Q: What is the target, and where does the binder sit on it?

A: It is a transposase from Burkholderiales, possibly just one domain of the protein. The site is mostly helical, with nonpolar side chains set among charged and polar ones. All structures and binding outcomes here are predicted by a model, and none is measured in an assay.

Q: The target sequence is: MKERTLKEIEDEMEKHSKEGNIGKVMDLVDEHGNTFDKMAFACVDGNLGRVIELENLGVNCTDRGFIKAAVKHNQEVIVLHQVKQGASLDEVIEVAKIYENNHILNLAKSRKRDQMGKRK

The starting design, a 65-residue minibinder, is: MKLEIEKIETLEIMIEYLSKLEELLTDENNVGIKHKIKLAKKYFGVAIEEYIKKIKEEKKKLGLN

Backbone model:
Amino acid sequence: MKERTLKEIEDEMEKHSKEGNIGKVMDLVDEHGNTFDKMAFACVDGNLGRVIELENLGVNCTDRGFIKAAVKHNQEVIVLHQVKQGASLDEVIEVAKIYENNHILNLAKSRKRDQMGKRK
Amino acid sequence: MKLEIEKIETLEIMIEYLSKLEELLTDENNVGIKHKIKLAKKYFGVAIEEYIKKIKEEKKKLGLN
Repeated sequence: MKERTLKEIEDEMEKHSKEGNIGKVMDLVDEHGNTFDKMAFACVDGNLGRVIELENLGVNCTDRGFIKAAVKHNQEVIVLHQVKQGASLDEVIEVAKIYENNHILNLAKSRKRDQMGKRK
Repeated sequence: MKLEIEKIETLEIMIEYLSKLEELLTDENNVGIKHKIKLAKKYFGVAIEEYIKKIKEEKKKLGLN
């Protein structure tokens, strides 16, 4: 049972849309959105292996909703991965403040300071 | 031709409805639903373009200007 990539789902959406099969398009829209829900759950659970699998399906783990999931549930491994994949440290800091997560807040501030030092 | 026009009009109404729903959804608690709405609007648009192509082809076959 292989999960479909977002591209495979999108190609089918385009095909059925051109054929006028709007009901099928709505089913595919639902399947596409459910893949985003799986990423959110992986971020909540701290399951880095699963996050990477979903990235290989085409899901971008750096979306603000996924950052919120990881920060809210204190999943620092996921947050560090999200930063490695291009998430803004400023956004992580903001989200950490919203959820009053001092552990991730201090982690993100420390990493921001290290990055500025390395650039020089 | 009339069937294609009716389908286009129906899809345009659905897109307008989805746009109104999207307006009512605030961003942070509704990311997944807003994503689904954007996809639906996109692919309804693809269907509309295909019906427009069929209308143009039918006009050409009938010699309409």

How do they meet?

A: Mainly through the binder's second helix, which runs from target H32 and F36, past V29, M13 and M26, to S17 and K18. From the first helix, binder L11 touches target I22. Each trial alters the best design so far, called the parent sequence, and is compared with it.

Q: The first trial is E9->K. What does it do?

A: Binder E9, in the first helix, has no lasting contact with the target. The substitution is predicted to strengthen binding and joins the parent sequence. K9 makes no lasting contact either, so the contacts leave the gain unexplained.

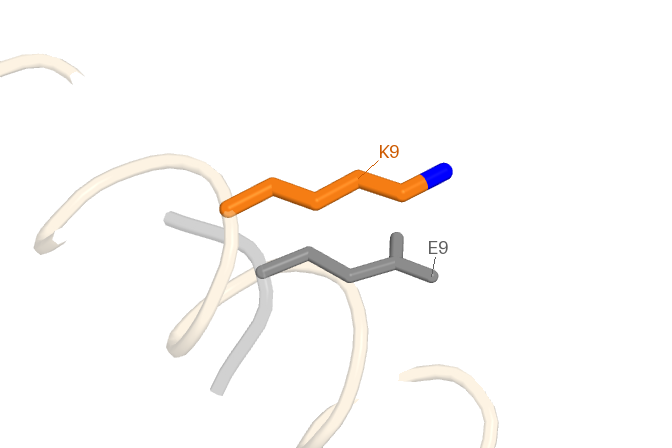
E9->K, with no target residue near enough to draw; in the close-ups, old side chains are gray, new ones orange and target residues blue. In every panel, a dashed line is a polar contact in that particular model; the text goes by what most predictions agree on, which may be fewer bonds.

Q: What about V31->P?

A: Binder V31, at the start of the second helix, grazes target F36 and G65. Predicted affinity is about the same, so valine stays. Proline brushes target D37 and A40 instead. It is probably tolerated because a helix's first turn does not need the backbone NH that proline lacks.

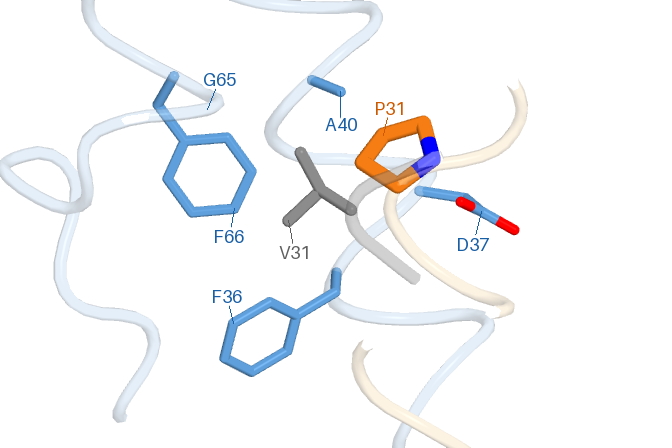
V31->P with target F36, D37, A40, G65 and F66.

Q: And L39->V/A47->Q together?

A: Binder L39 lies against target M13, V29 and H32, while A47 has a backbone hydrogen bond with target S17. The pair comes out far behind in the prediction and is dropped. The model finds no reliable placement for the binder. Valine shortens a central side chain and glutamine adds bulk near S17, but this trial cannot separate their effects.

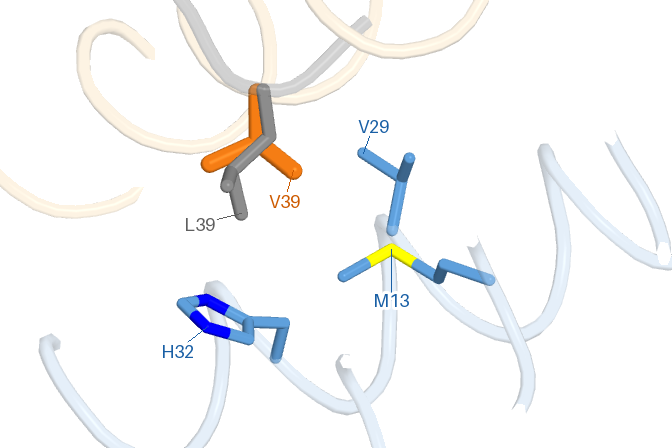
L39->V with target M13, V29 and H32.

Q: How does E50->Q fare?

A: Binder E50, further along the second helix, rests against target K18. Predicted affinity decreases, and glutamate is retained. Glutamine still touches K18 and is nearly the same size, so the likely loss is the attraction between a negative side chain and the positive lysine.

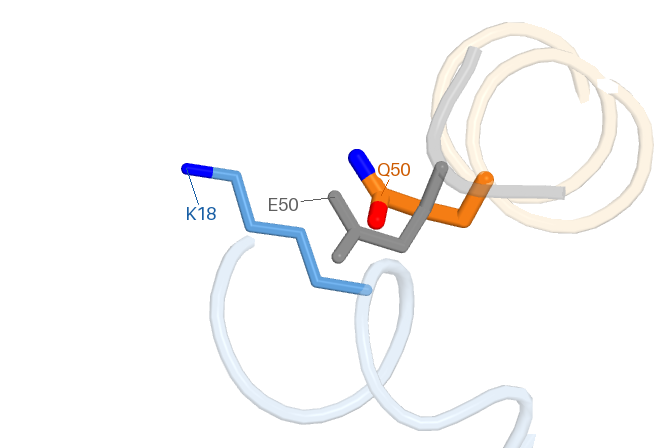
E50->Q with target K18.

Q: What happens with L11->I/F44->Y?

A: Binder L11 and F44 both touch target I22, and F44 also meets M26. The combination is predicted to weaken binding greatly and is discarded. No dependable binding arrangement emerges. Tyrosine may push a hydroxyl into a nonpolar patch, or isoleucine's branching may alter the fit; either or both could be responsible.

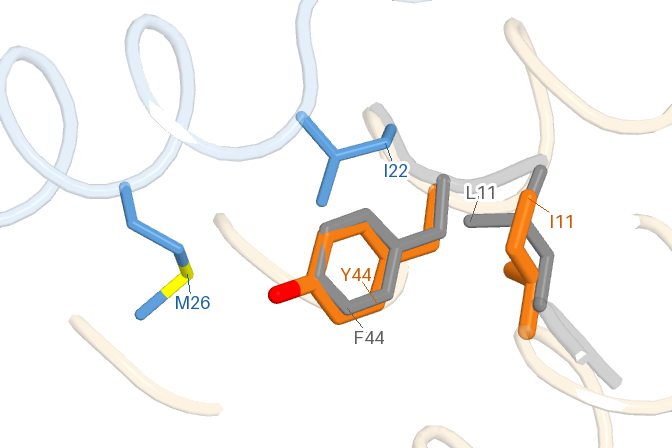
L11->I/F44->Y with target I22 and M26.

Q: Take T26->S/H35->N next.

A: Binder T26 is a loop residue with no persistent target contact. Binder H35 hydrogen-bonds to target H32 and leans on both H32 and F36. This design comes out behind in the prediction, leaving the parent sequence unchanged. N35 keeps the hydrogen bond and the F36 contact but no longer nestles against H32, and binder L39 loses target V29. Looser packing is a plausible cause, although S26, still clear of the target, could contribute.

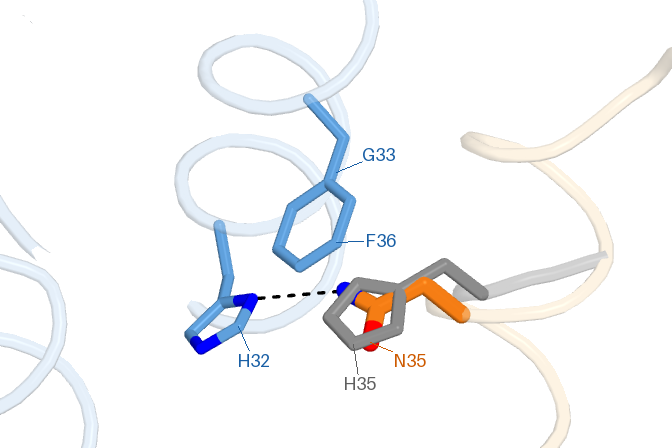
H35->N with target H32, G33 and F36.

Q: What does F44->W do by itself?

A: Binder F44 sits on the nonpolar side chains of target I22 and M26. Predicted affinity decreases sharply, so phenylalanine stays. The model cannot settle on how the binder docks. Tryptophan is also aromatic but larger, which suggests little spare room here. That would fit the earlier tyrosine result too.

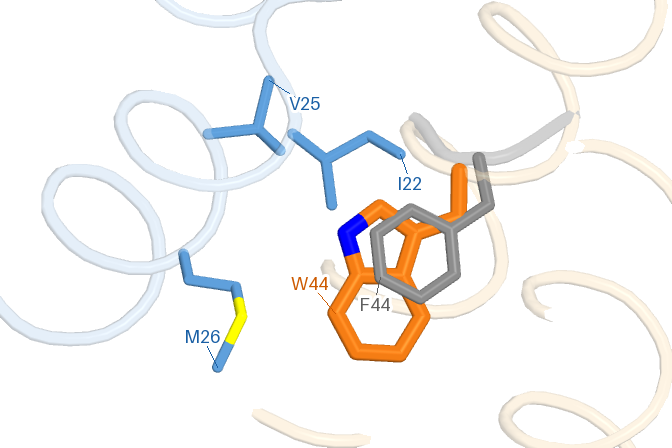
F44->W with target I22, V25 and M26.

Q: And H35->D?

A: Binder H35 has its hydrogen bond to target H32 and lies against H32 and F36. Aspartate comes out ahead in the prediction and is carried forward. It preserves those interactions, touches target G33 and hydrogen-bonds to its backbone, while binder A40 now reaches target V29. A short side chain may let the helices sit closer. Shortness alone seems insufficient, since the similarly sized asparagine, tried alongside T26->S, made no such bond to G33.

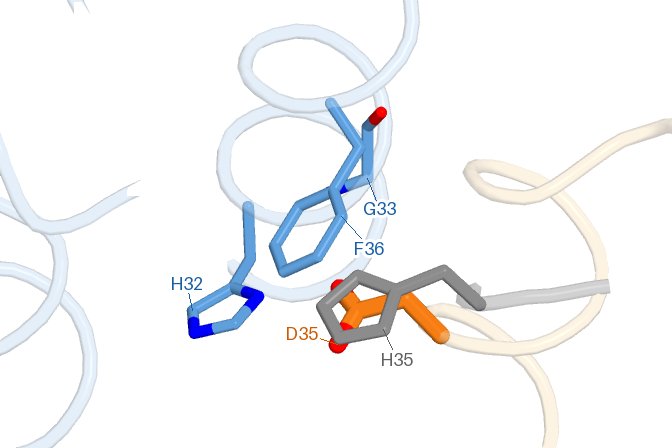
H35->D with target H32, G33 and F36.

Q: What is the result of A40->R?

A: Binder A40 touches target V29. The substitution is predicted to weaken binding severely and is not kept. The complex has no trustworthy predicted geometry. A long, charged arginine probably cannot fit where a methyl group meets a nonpolar surface, even with the acidic target D30 nearby.

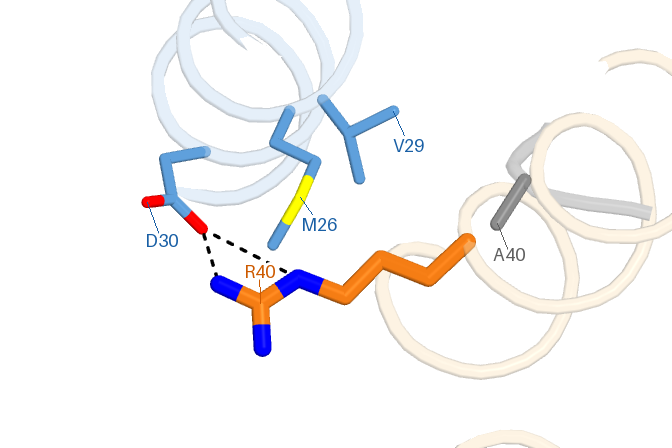
A40->R with target M26, V29 and D30.

Q: How about K7->L/D35->H?

A: Binder K7, in the first helix, has no regular target contact, whereas D35 engages target H32, G33 and F36. The pair falls far behind in the prediction, so K7 and D35 remain. L7 stays off the target, and histidine gives up the interactions with G33. Binder V31 loses target F36 and F66, and binder V46 loses target K18, though binder E28 gains a hydrogen bond to target Y99. This agrees with a preference for aspartate at 35, but the leucine may share the blame.

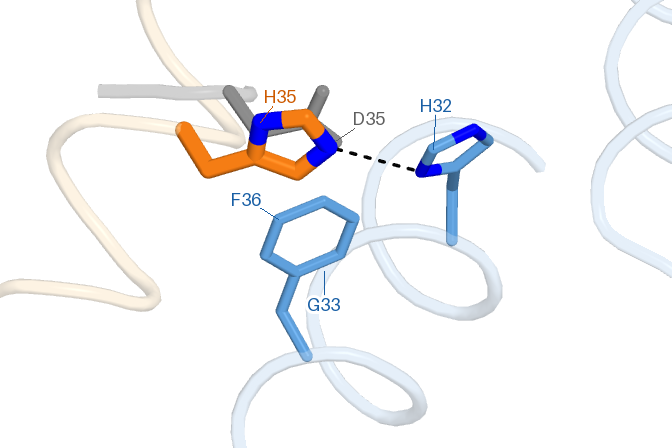
D35->H with target H32, G33 and F36.

Q: What follows from Y43->H?

A: Binder Y43 spreads over target M13, E14 and S17, with a backbone hydrogen bond to S17. Histidine is predicted to weaken binding, and tyrosine stays. H43 touches the same residues and also hydrogen-bonds to S17, but binder A47 loses its backbone bond to that serine. The smaller, more polar ring probably covers this surface less well.

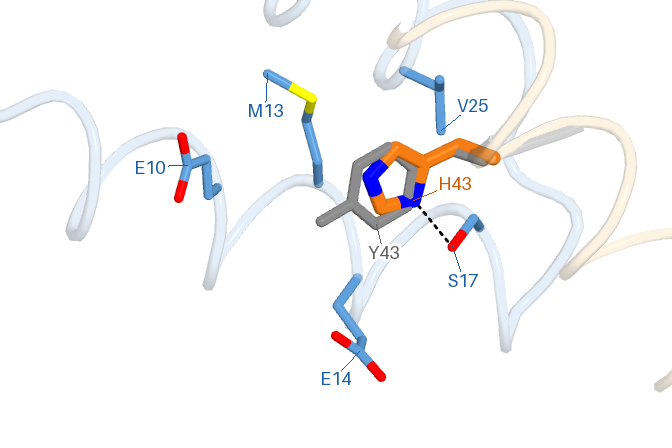
Y43->H with target E10, M13, E14, S17 and V25.

Q: And E28->Y?

A: Binder E28, in the loop, lies against target K68 and forms a salt bridge with it in the current parent sequence. Predicted affinity hardly moves, and the substitution is not adopted. Tyrosine makes no lasting target contact, while binder N29 picks up a hydrogen bond to K68. Either that compensates, or the salt bridge contributes little.

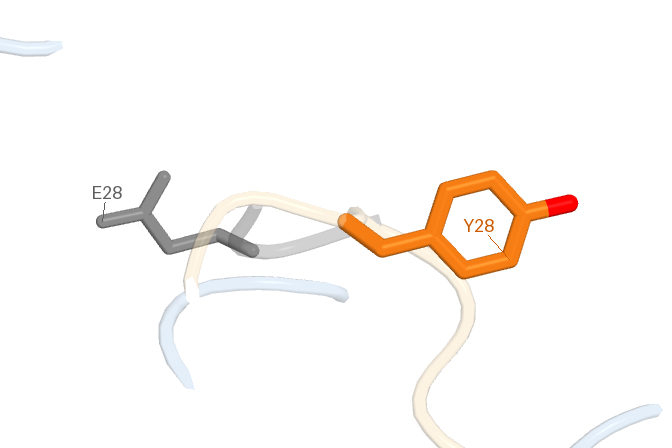
E28->Y, with the old binder laid onto the new pose and no target residue near enough to draw.

Q: What does G32->S/L39->V do?

A: Binder G32 only skims target G33, F36 and D37, and L39 now contacts target M13 and H32. Predicted affinity increases, and both substitutions enter the parent sequence. S32 hydrogen-bonds to target D37 and the G33 backbone, while V39 touches V29 as well as M13 and H32.

The rest of the helix adjusts. Binder Y43 reaches target E10, F44 reaches V25, and A47 trades its backbone bond to S17 for a packing contact. Binder D35 and Y43 stop pressing against target G33 and S17, respectively, but keep their hydrogen bonds. Serine's new bonds and a better-seated helix may both help, though neither substitution is isolated. Valine is evidently acceptable here, so its earlier setback may reflect A47->Q or the different parent sequence.

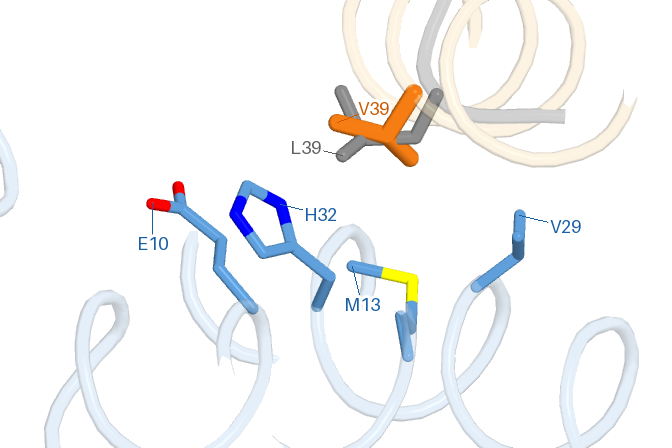
L39->V with target E10, M13, V29 and H32.

Q: What about K36->N/V46->Q?

A: Binder K36 lies along target V29, D30 and G33 and forms a salt bridge with D30. Binder V46 touches target S17 and K18. Together the substitutions are predicted to weaken binding drastically, and neither is kept. The model gives no convincing docked structure. Losing lysine's charge and reach is a plausible cause, but a polar glutamine at 46 could also matter.

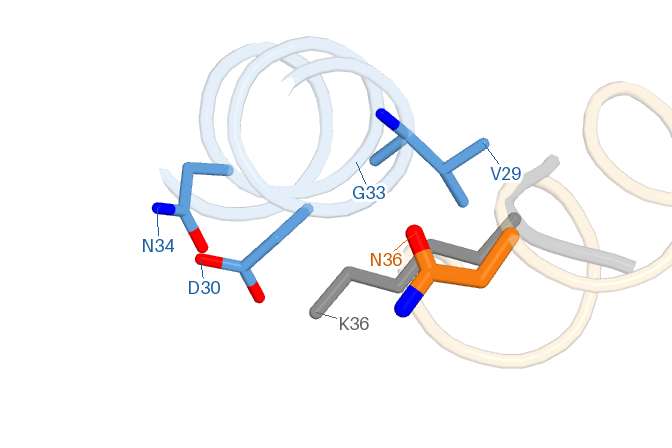
K36->N with target V29, D30, G33 and N34.

Q: How does V31->P fare on this parent sequence?

A: Binder V31 now sits against target F36, D63, G65 and F66. The two designs come out about level in the prediction, so valine again stays. Proline keeps all of these contacts except F36, suggesting that either compact, nonpolar residue can serve at the start of the helix.

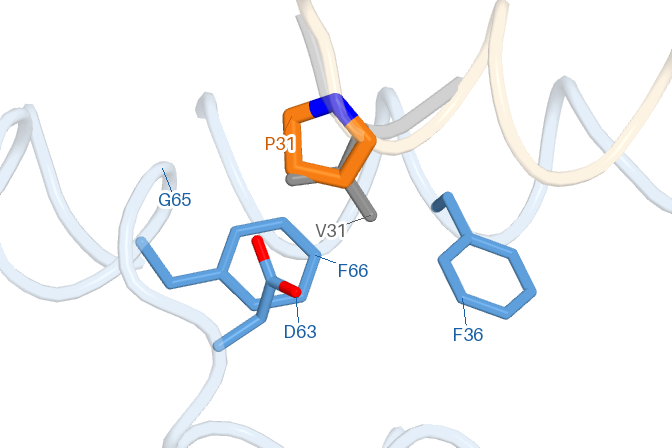
V31->P with target F36, D63, G65 and F66.

Q: And I5->K?

A: Binder I5, in the first helix, has no stable contact with the target. Predicted binding is essentially unchanged, and isoleucine is retained. K5 also stays clear of the target. Adding a lysine away from the interface therefore does not always reproduce the gain seen at position 9.

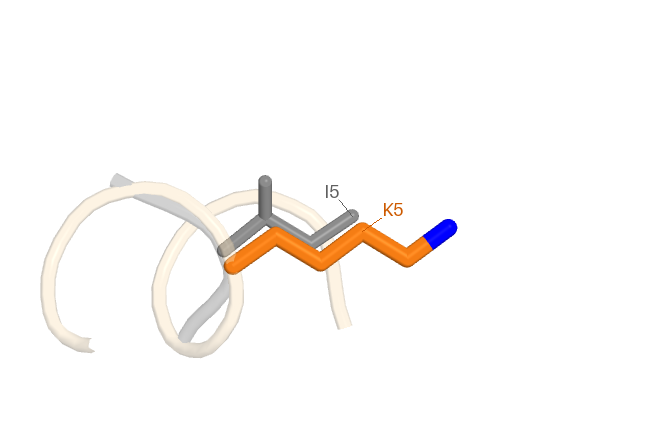
I5->K, with no target residue near enough to draw.

Q: What does V46->I do?

A: Binder V46 rests on target S17 and K18. Predicted affinity holds roughly steady, so the parent sequence keeps valine. Isoleucine touches the same residues, and its extra carbon apparently finds nothing useful to fill.

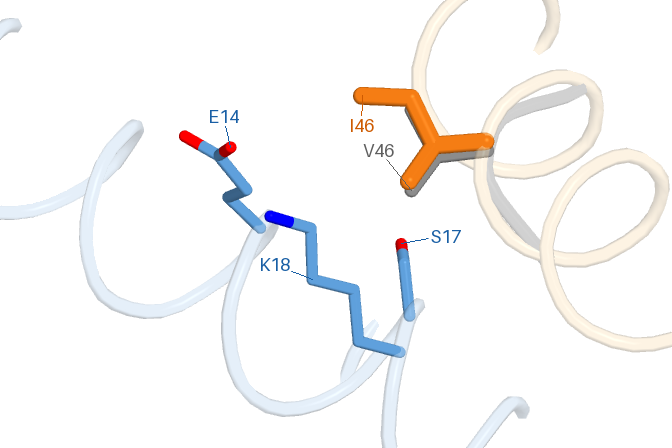
V46->I with target E14, S17 and K18.

Q: Which design is best overall?

A: The one carrying E9->K/G32->S/H35->D/L39->V. It comes out far ahead of the starting design in the prediction, and the model is confident about its interface.

Its sequence is: MKLEIEKIKTLEIMIEYLSKLEELLTDENNVSIKDKIKVAKKYFGVAIEEYIKKIKEEKKKLGLN

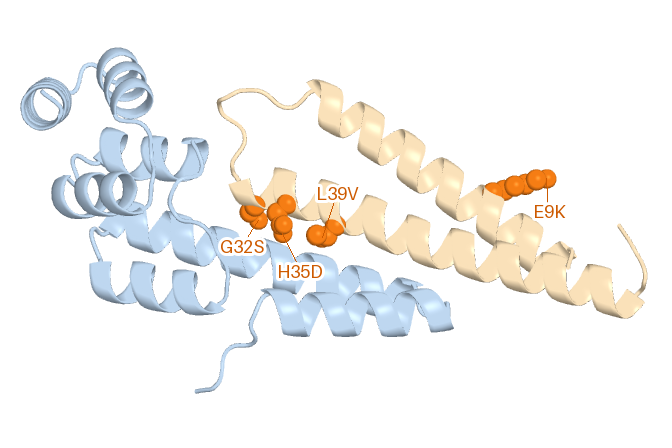
The whole final complex, with the target pale blue, the binder pale orange and side chains that differ from the start as orange spheres.

Q: So what does this target want from a binder?

A: The predictions favor a closely fitting helix with short polar side chains near its start: binder D35 bonding to target H32 and the G33 backbone, and S32 bonding to that backbone and D37. In the middle they favor compact nonpolar residues, with binder V39 and A40 against target V29, and F44 over target I22, V25 and M26, supported by L11 at I22. Binder Y43 supplies a broad ring across target E10, M13 and E14. Opposite charges are worth keeping where binder E50 meets target K18, and probably where K36 meets D30. The evidence for S32, V39, K36 and L11 comes only from paired substitutions.

The predictions argue against arginine at binder position 40, a larger ring at 44, histidine at 35 or 43, and neutralizing E50. Bulk at 47 and glutamine at 46 are suspect but not isolated. Positions 5, 28 and 31 tolerate the substitutions tried, as does 46 with isoleucine, and lysine at 9 is favored for reasons the contacts do not reveal.